Side-chain swaps in a minibinder against a cullin N-terminal domain

The target is a cullin N-terminal domain-containing protein from Adineta steineri, and the sequence used may be a single domain of it. The site is a helical surface with a mix of nonpolar, polar and charged side chains. The binder is a 71-residue helical miniprotein.

Target sequence: MVLHKHGQTLYENTRELILEHLVEKVRRRLAGLSSTEFLVTLKQIWNDYERSMVMIPCILMYMDRVYVLEQKLEPVCDLGLRLFRENIILFWTAREYFNNALREMMTRERHGEILDRTTINDISLMLTKLKINEADFYDEDLQTWCVQ

Starting binder sequence: SKLDEYLEKIDSGNVSSSELEEFVLDLIKELGSELADEVVKEFKSQKKYYPFLKEILIEIIKELIEIIKKS

Predicted starting complex, target first:
Amino acid sequence: MVLHKHGQTLYENTRELILEHLVEKVRRRLAGLSSTEFLVTLKQIWNDYERSMVMIPCILMYMDRVYVLEQKLEPVCDLGLRLFRENIILFWTAREYFNNALREMMTRERHGEILDRTTINDISLMLTKLKINEADFYDEDLQTWCVQ
Amino acid sequence: SKLDEYLEKIDSGNVSSSELEEFVLDLIKELGSELADEVVKEFKSQKKYYPFLKEILIEIIKELIEIIKKS
């Protein structure tokens, strides 16, 4: 049972460091951004976070797989995605910020500005990976524009 | 390149466990993750409970190098 305590402690510490990062750093970086800055910054944060979720299983969970395998815990990668979904995307008024930023981009395109659609595509892919239904997340007028 | 130098030293067999740990730490920083400092902290804490074998460290290094080369 001592080995289960060490493996559990490592897993819990990993969960807490991820959660603290999301609550103390990611939320603060997204707070107060303009509509233009919000989407680009969110994309950058997501890209870094996704790479982190690939890296962590290589480094930390290898020890768990070798020494402590009997617990049926949520893999750290899946845990990280769930924590991002719960604490960033579904946190408080993020939906309103998100839709307002998209609406501003749509307005700019309608006025003749050529937009880099890469950010929108990456955000759509992010929502899919986070198991968020895009139809429920985007305002109705934006769904046709974004999904195209 | 630095990555090739790490692999060359590993292939030579002239590398200590301490050097391999330093390679892992450097590769974590090379990835440039905002979580890198926290991951380094937890990596070092594993040694407290489970001493790293050279073979395990070499495997980690090779996986990290592949991730870096694909980025």

All structures here are computed, and every binding outcome is inferred from them rather than measured. Each variant carries swaps in the binder and is compared with the parent, the best design up to that point. The starting binder, which is the first parent, has no reliable modelled position on the target.

With Lys48→Arg/Leu57→Phe, the binder is predicted to bind about as tightly as the parent. The swaps keep a positive charge in its third helix and enlarge a nonpolar side chain in its fourth. Neither design docks reliably, so no contacts can be assigned.

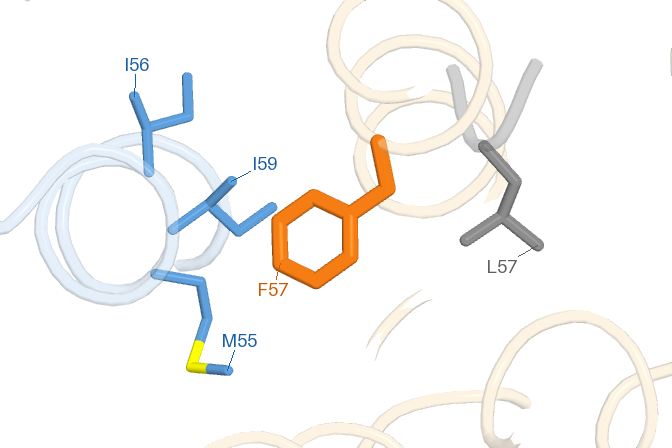
Binder Leu57→Phe near target Met55, Ile56 and Ile59, with the old binder overlaid on the new pose, the old side chain gray, the new one orange and target residues blue. The close-ups each come from a single predicted structure, whose polar contacts are dashed; the discussion ignores those that don't recur across predictions.

Here Glu42→Asp/Ser71→Thr keeps predicted binding steady. The shorter acid, Asp42, forms a salt bridge with target Arg51, and Thr71 at the binder's tip rests on target Val2. These contacts bring no evident advantage, and the parent is kept.

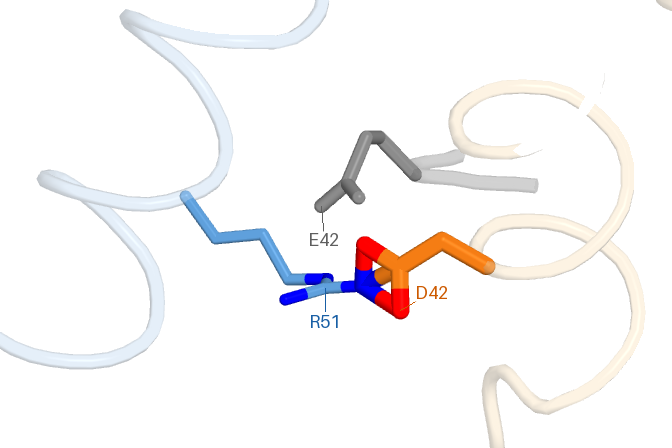
Binder Glu42→Asp beside target Arg51, with the old binder overlaid on the new pose.

In terms of predicted binding, Glu38→Leu/Leu64→Lys is a step backward. It removes a charge from the third helix and adds one to the fourth. The variant is as uncertainly placed as its parent, so contacts cannot explain the decline.

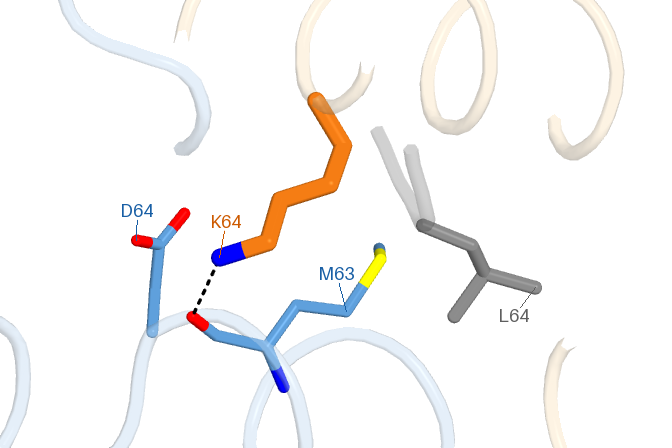
Binder Leu64→Lys near target Met63 and Asp64, with the old binder overlaid on the new pose.

The Gln46→Trp/Ser71→Asp variant does essentially nothing to computed binding. A large aromatic ring in the third helix and an acid at the chain's end leave the binder without a settled position.

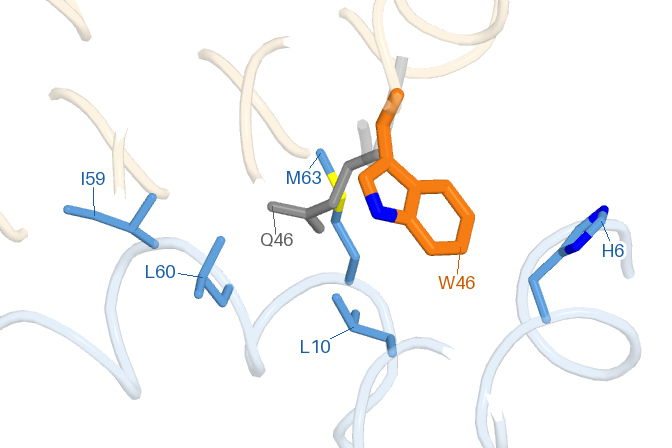
Binder Gln46→Trp with target His6, Leu10, Ile59, Leu60 and Met63.

With Gln46→Arg/Tyr50→Ala, the binder is expected to hold the target about as tightly as before. Arg46 lies against target Val54 and Met55, and Ala50, in the loop after the third helix, meets target Asp48. This placement offers no gain, and the starting design remains the parent.

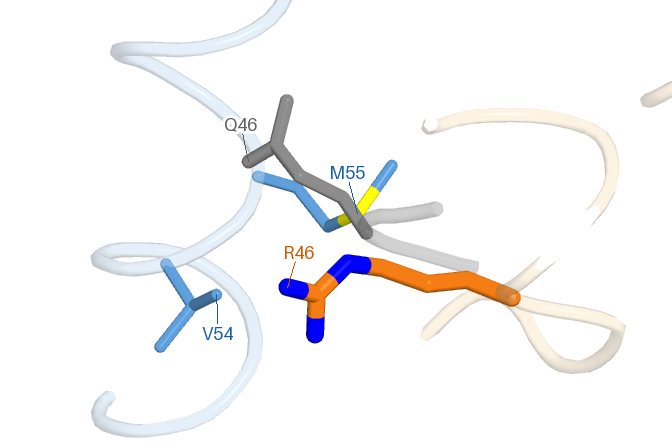
Binder Gln46→Arg near target Val54 and Met55, with the old binder overlaid on the new pose.

Ile28→Leu/Glu42→Leu leaves predicted binding about level. Reshaping a nonpolar side chain in the second helix and replacing an acid in the third does not produce a dependable docking arrangement.

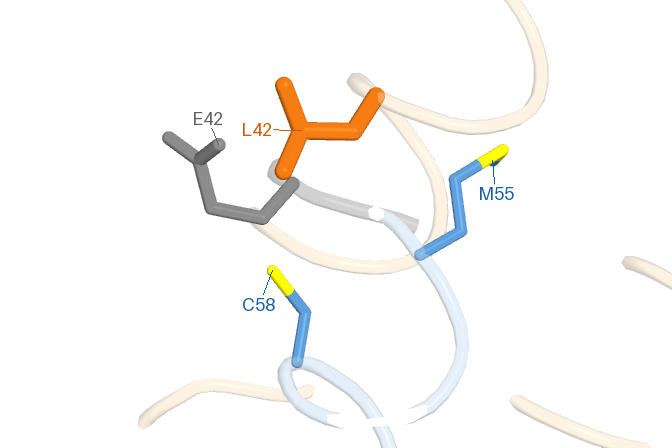
Binder Glu42→Leu near target Met55 and Cys58, with the old binder overlaid on the new pose.

For modelled binding, Gln46→Ala/Ile56→Lys is an improvement over the parent. The binder now has a defined position, with Ala46 against target His6 and Lys56, in the fourth helix, against target Tyr62. A small residue at 46 may let the third helix approach more closely than glutamine, tryptophan or arginine does, but the effects of the two swaps cannot be separated. Both are carried forward.

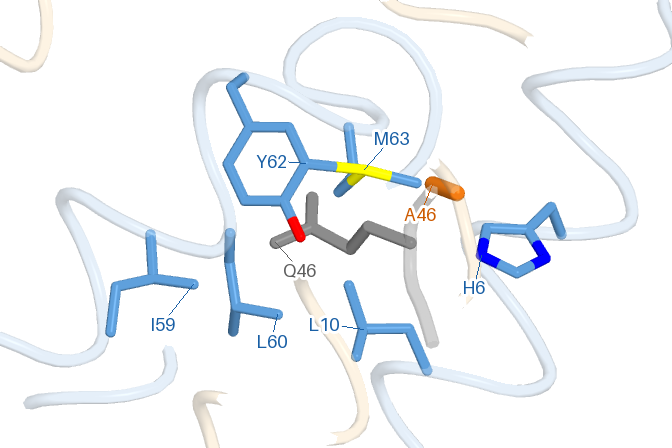
Binder Gln46→Ala with target His6, Leu10, Ile59, Leu60, Tyr62 and Met63.

The Leu31→Ile/Glu55→Asp variant improves predicted binding and becomes the parent. In the second helix, Leu31 contacts target Met55, whereas Ile31 reaches target Arg51 as well. Binder Ile28 also gains contact with Met55, while binder Leu64 draws away from target Cys58. Position 55 of the binder makes no lasting contact in either form, so better packing by the second helix is a plausible, though unisolated, cause.

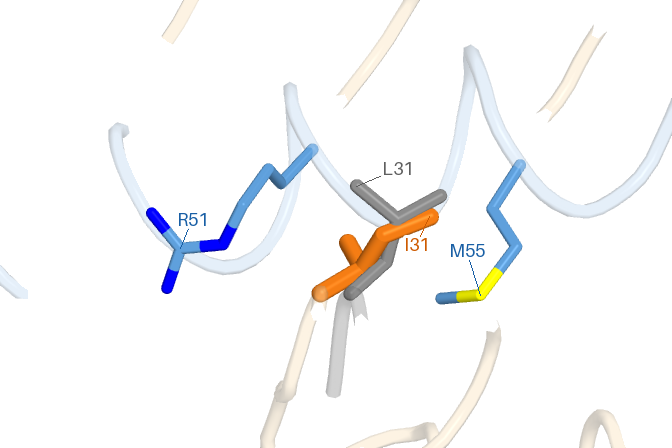
Binder Leu31→Ile with target Arg51 and Met55.

With Glu34→Arg/Leu64→Arg, the binder is predicted to bind far less tightly. In the parent, loop residue Glu34 pairs with target Arg29, lies against target His21 and Asp48, and hydrogen-bonds to Asp48 through its backbone. Leu64 only grazes target Met55 and Cys58. The variant no longer docks reliably. Reversing the charge opposite Arg29 may be responsible, although both variants with a positive residue at 64 fare worse, so that swap could contribute.

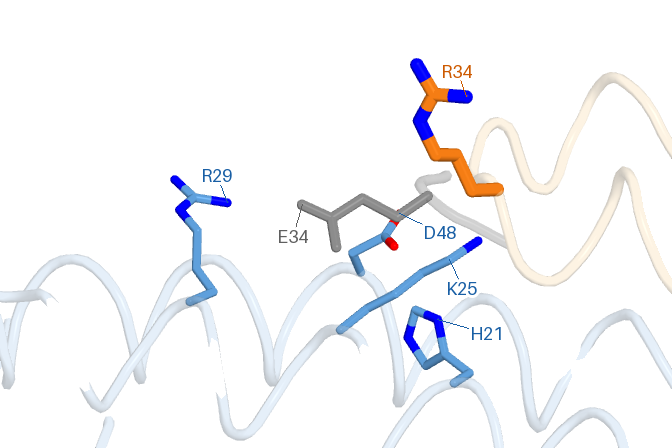
Binder Glu34→Arg with target His21, Lys25, Arg29 and Asp48.

Here Asn14→Lys keeps computed binding steady and is not retained. Neither side chain at this loop position holds a contact with the target, so the added charge probably has little to act on.

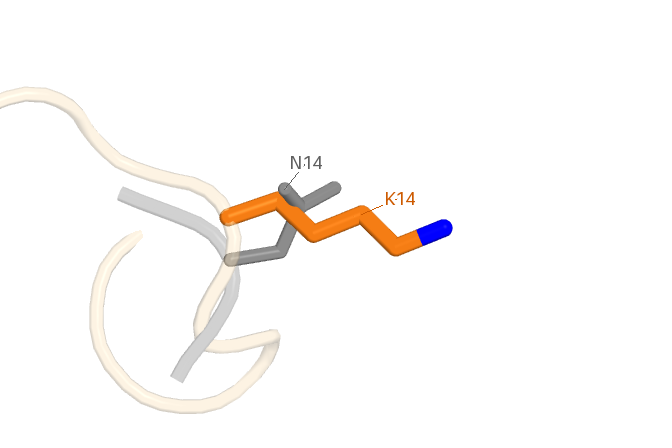
Binder Asn14→Lys, with no target residue close enough to be drawn.

In terms of predicted binding, Glu42→Met is a large improvement, and it is carried forward. Glu42 presses a charge against target Leu10 and Leu60, while Met42 settles against target Thr14, Leu17 and Ile56. Elsewhere, binder Leu35 gains target Tyr49, binder Tyr50 gains target Leu10, and binder Ile67 gains target Met55, although binder Val39 leaves target Ile59.

This lone swap suggests that a flexible nonpolar chain suits the largely hydrophobic patch better than an acid, which is costly to bury. The earlier leucine at 42 gave no gain, but it came with another swap and in a binder that had no settled position.

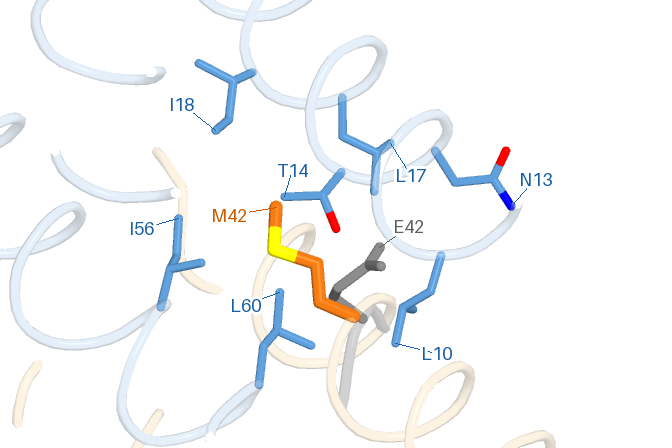
Binder Glu42→Met with target Leu10, Asn13, Thr14, Leu17, Ile18, Ile56 and Leu60.

The Val24→Phe/Lys48→Arg variant sharply reduces predicted binding. Phe24, in the second helix, sits against target Ile59, which valine only brushes, and position 48 stays off the target. Binder Val39 and Lys56 pick up target Ile59 and Tyr62, respectively. However, binder Ile28 loses target Met55 and Ile59, and the backbone hydrogen bond from binder Gly32 to target Arg51 breaks. The bulky ring may prop this helix away from the surface.

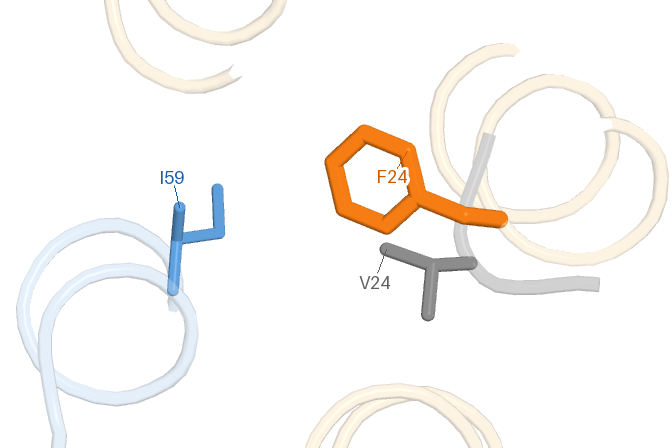
Binder Val24→Phe beside target Ile59.

With Glu38→Ile/Tyr49→Ala, the binder is expected to bind less tightly. Ile38 keeps the contact with target Leu17 but cannot form the glutamate's salt bridge with target Lys25. Ala49 still meets target His6 but falls short of target Thr9. Next door, binder Tyr50 loses its hydrogen bond to the backbone of target Leu3 and its contact with target Gly7. New contacts by binder Ile31, Met42 and Phe52 apparently do not compensate, and either swap could be the cause.

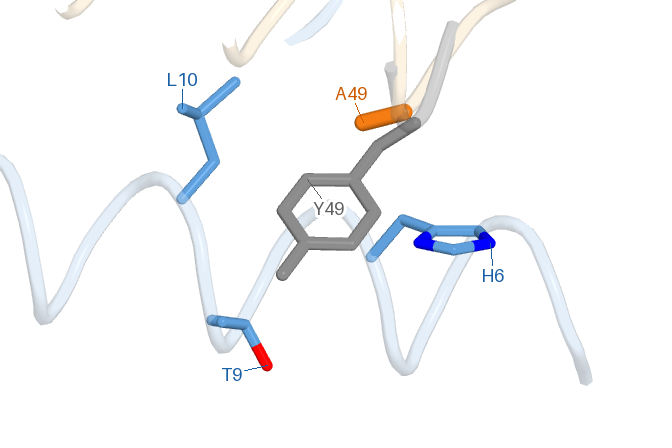
Binder Tyr49→Ala with target His6, Thr9 and Leu10.

Here Glu30→Lys/Val39→Ile/Leu53→Met raises predicted binding, and all three swaps are carried forward. Only position 39, in the third helix, has steady contact with the target. Valine there lies on target Met55 and Ile56, and isoleucine extends to target Ser52 too, while binder Ile28 gives up Met55. The extra carbon may fill the space better, though indirect effects of the other swaps cannot be excluded.

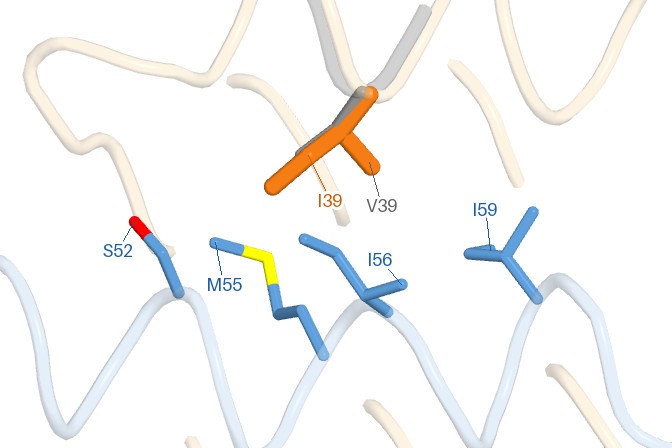
Binder Val39→Ile with target Ser52, Met55, Ile56 and Ile59.

For computed binding, Ile60→His is a step backward. Ile60, in the fourth helix, only skims target Cys58, Ile59 and Met61, whereas histidine makes firmer contact with Cys58 and Met61. Binder Leu64 also gains Cys58, but binder Glu59 loses Met61 and binder Tyr50 loses target His6. A polar ring may fit this nonpolar spot poorly and displace useful contacts nearby.

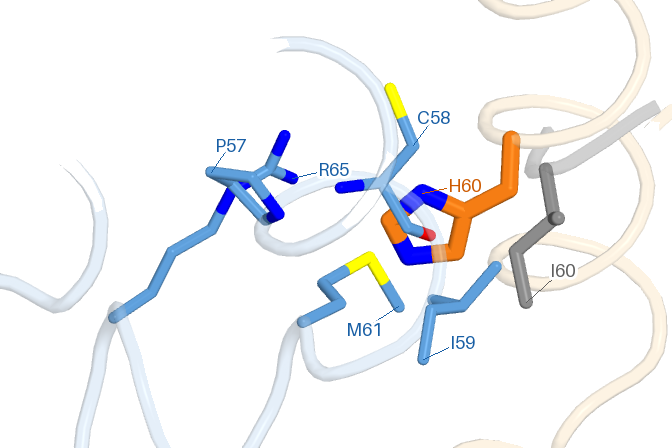
Binder Ile60→His with target Pro57, Cys58, Ile59, Met61 and Arg65.

The Ile28→Leu/Lys48→Arg variant reduces modelled binding. Ile28 rests on target Ile59, while leucine makes only glancing contact with that residue and target Met55. The salt bridge between binder Glu63 and target Arg65 also disappears. Arg48 stays clear of the target, so the altered branching at 28 is the likelier explanation, although it made no evident difference in the undocked starting design.

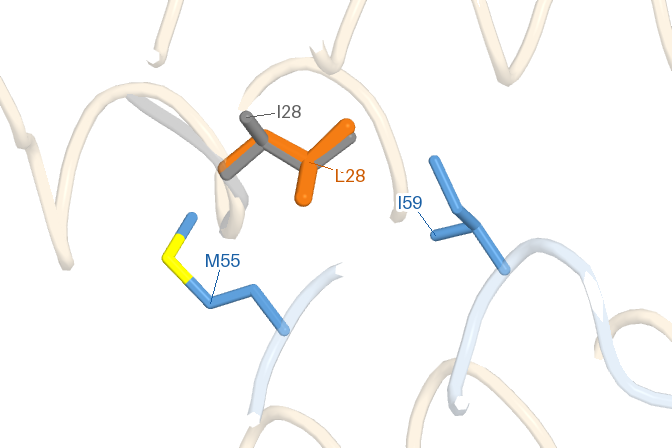
Binder Ile28→Leu with target Met55 and Ile59.

With Leu35→Lys/Lys48→Arg/Tyr49→Ala, the binder is predicted to bind much less tightly. Leu35, in the loop before the third helix, nestles among target His21, Tyr49 and Ser52, and lysine keeps only His21. Binder Ala49 retains target His6, and Arg48 again has no steady contact. The whole binder shifts, parting Gly32 from target Arg51, Glu34 from target Asp48 and Glu38 from target Leu17. A charge in the leucine's niche probably unseats the loop, though the swaps are not tested separately.

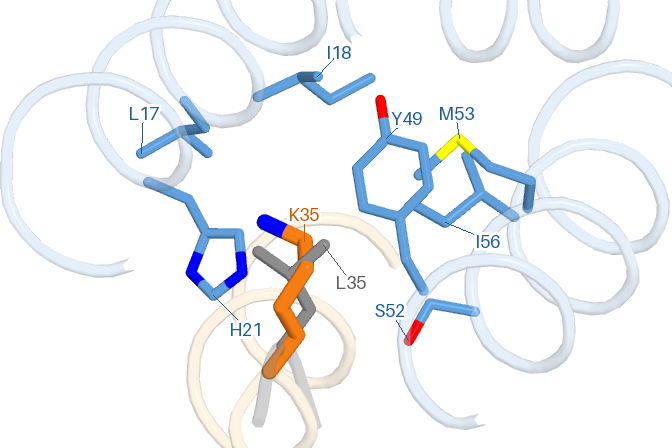
Binder Leu35→Lys with target Leu17, Ile18, His21, Tyr49, Ser52, Met53 and Ile56.

Leu35→Asp/Tyr49→Ala/Tyr50→Phe lowers predicted binding substantially. Asp35 hydrogen-bonds to target His21 and Ser52 but loses target Tyr49, and the neighboring binder residues Gly32 and Glu34 lose their backbone hydrogen bonds to target Arg51 and Asp48. Phe50 covers the same surface as tyrosine but, lacking the hydroxyl, cannot bond to the backbone of target Leu3 and Gly7.

A new backbone hydrogen bond from Ala49 to target His6 and added packing by binder Lys41 and Ala46 do not appear to make up the difference. Both charges tried at 35 accompany large losses, which suggests a need for a nonpolar residue, but both variants also carry Tyr49→Ala.

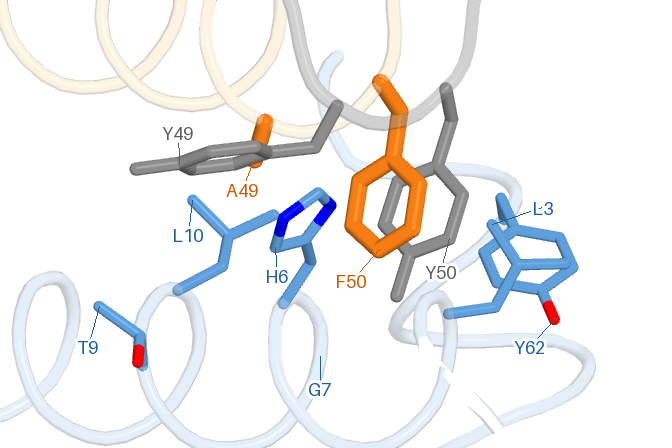
Binder Tyr50→Phe and Tyr49→Ala with target Leu3, His6, Gly7, Thr9, Leu10 and Tyr62.

In terms of predicted binding, Ser33→Met is a step back from the parent. The loop serine hydrogen-bonds to target Ser52, while methionine spreads over target Asp48, Arg51, Ser52 and Met55 without that bond. Binder Ile28 and Lys41 gain some packing, but Ile31 and Gly32 both lose their hold on target Arg51. A small polar residue seems to seat this loop better than a large nonpolar one.

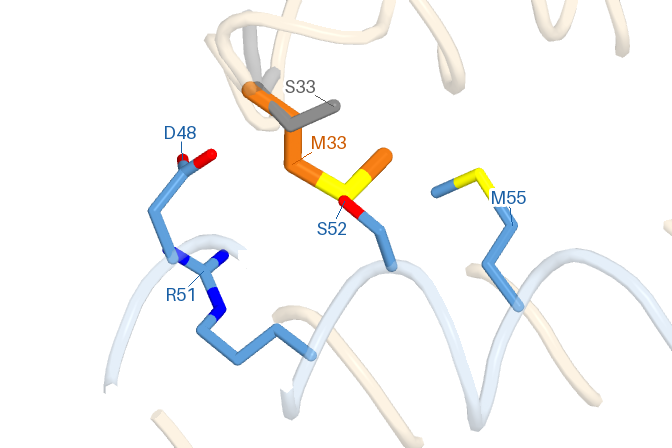
Binder Ser33→Met with target Asp48, Arg51, Ser52 and Met55.

The best design overall carries Glu30→Lys/Leu31→Ile/Val39→Ile/Glu42→Met/Gln46→Ala/Leu53→Met/Glu55→Asp/Ile56→Lys. It is predicted to bind far better than the starting binder, and its interface is modelled with confidence.

Final binder sequence: SKLDEYLEKIDSGNVSSSELEEFVLDLIKKIGSELADEIVKMFKSAKKYYPFMKDKLIEIIKELIEIIKKS

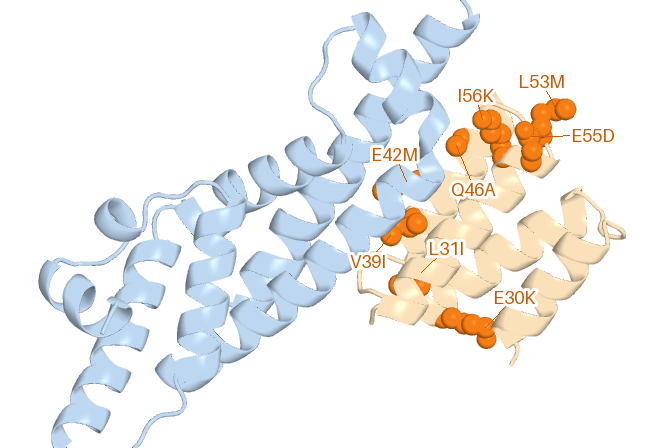
The whole final complex, with the target pale blue, the binder pale orange and the side chains that differ from the start as orange spheres.

The predictions favor a nonpolar center for this interface. The clearest evidence is for binder Met42, against target Thr14, Leu17, Ile56 and Leu60. Around it, binder Ile39 covers target Ser52, Met55 and Ile56, Ile31 meets target Arg51 and Met55, and Ile28 and Phe43 rest on target Ile59. A small residue at binder position 46 is also favored, though only as part of a paired swap.

On one side, the models favor a closely seated binder loop. Gly32 bonds through its backbone to target Arg51, the small polar Ser33 bonds to target Ser52, the acidic Glu34 faces target Arg29, and the nonpolar Leu35 sits against target His21, Tyr49 and Ser52. On the other side, they favor tyrosines at binder positions 49 and 50, with the latter's hydroxyl reaching the backbone of target Leu3 and Gly7. Along the fourth helix, binder Glu59 and Glu63 pair with target Arg65, and Ile67 covers target Val54 and Met55.

The predictions argue against an acid at binder position 42, methionine at 33 and histidine at 60. With less certainty, since the swaps come in groups, they also disfavor a bulky ring at 24, leucine at 28, a charge at 35, a positive charge at 34 or 64, removal of the acid at 38, and alanine at 49. Added contact alone is no guide to predicted binding, because several swaps that touch more of the target also disturb the hydrogen bonds and packing around them.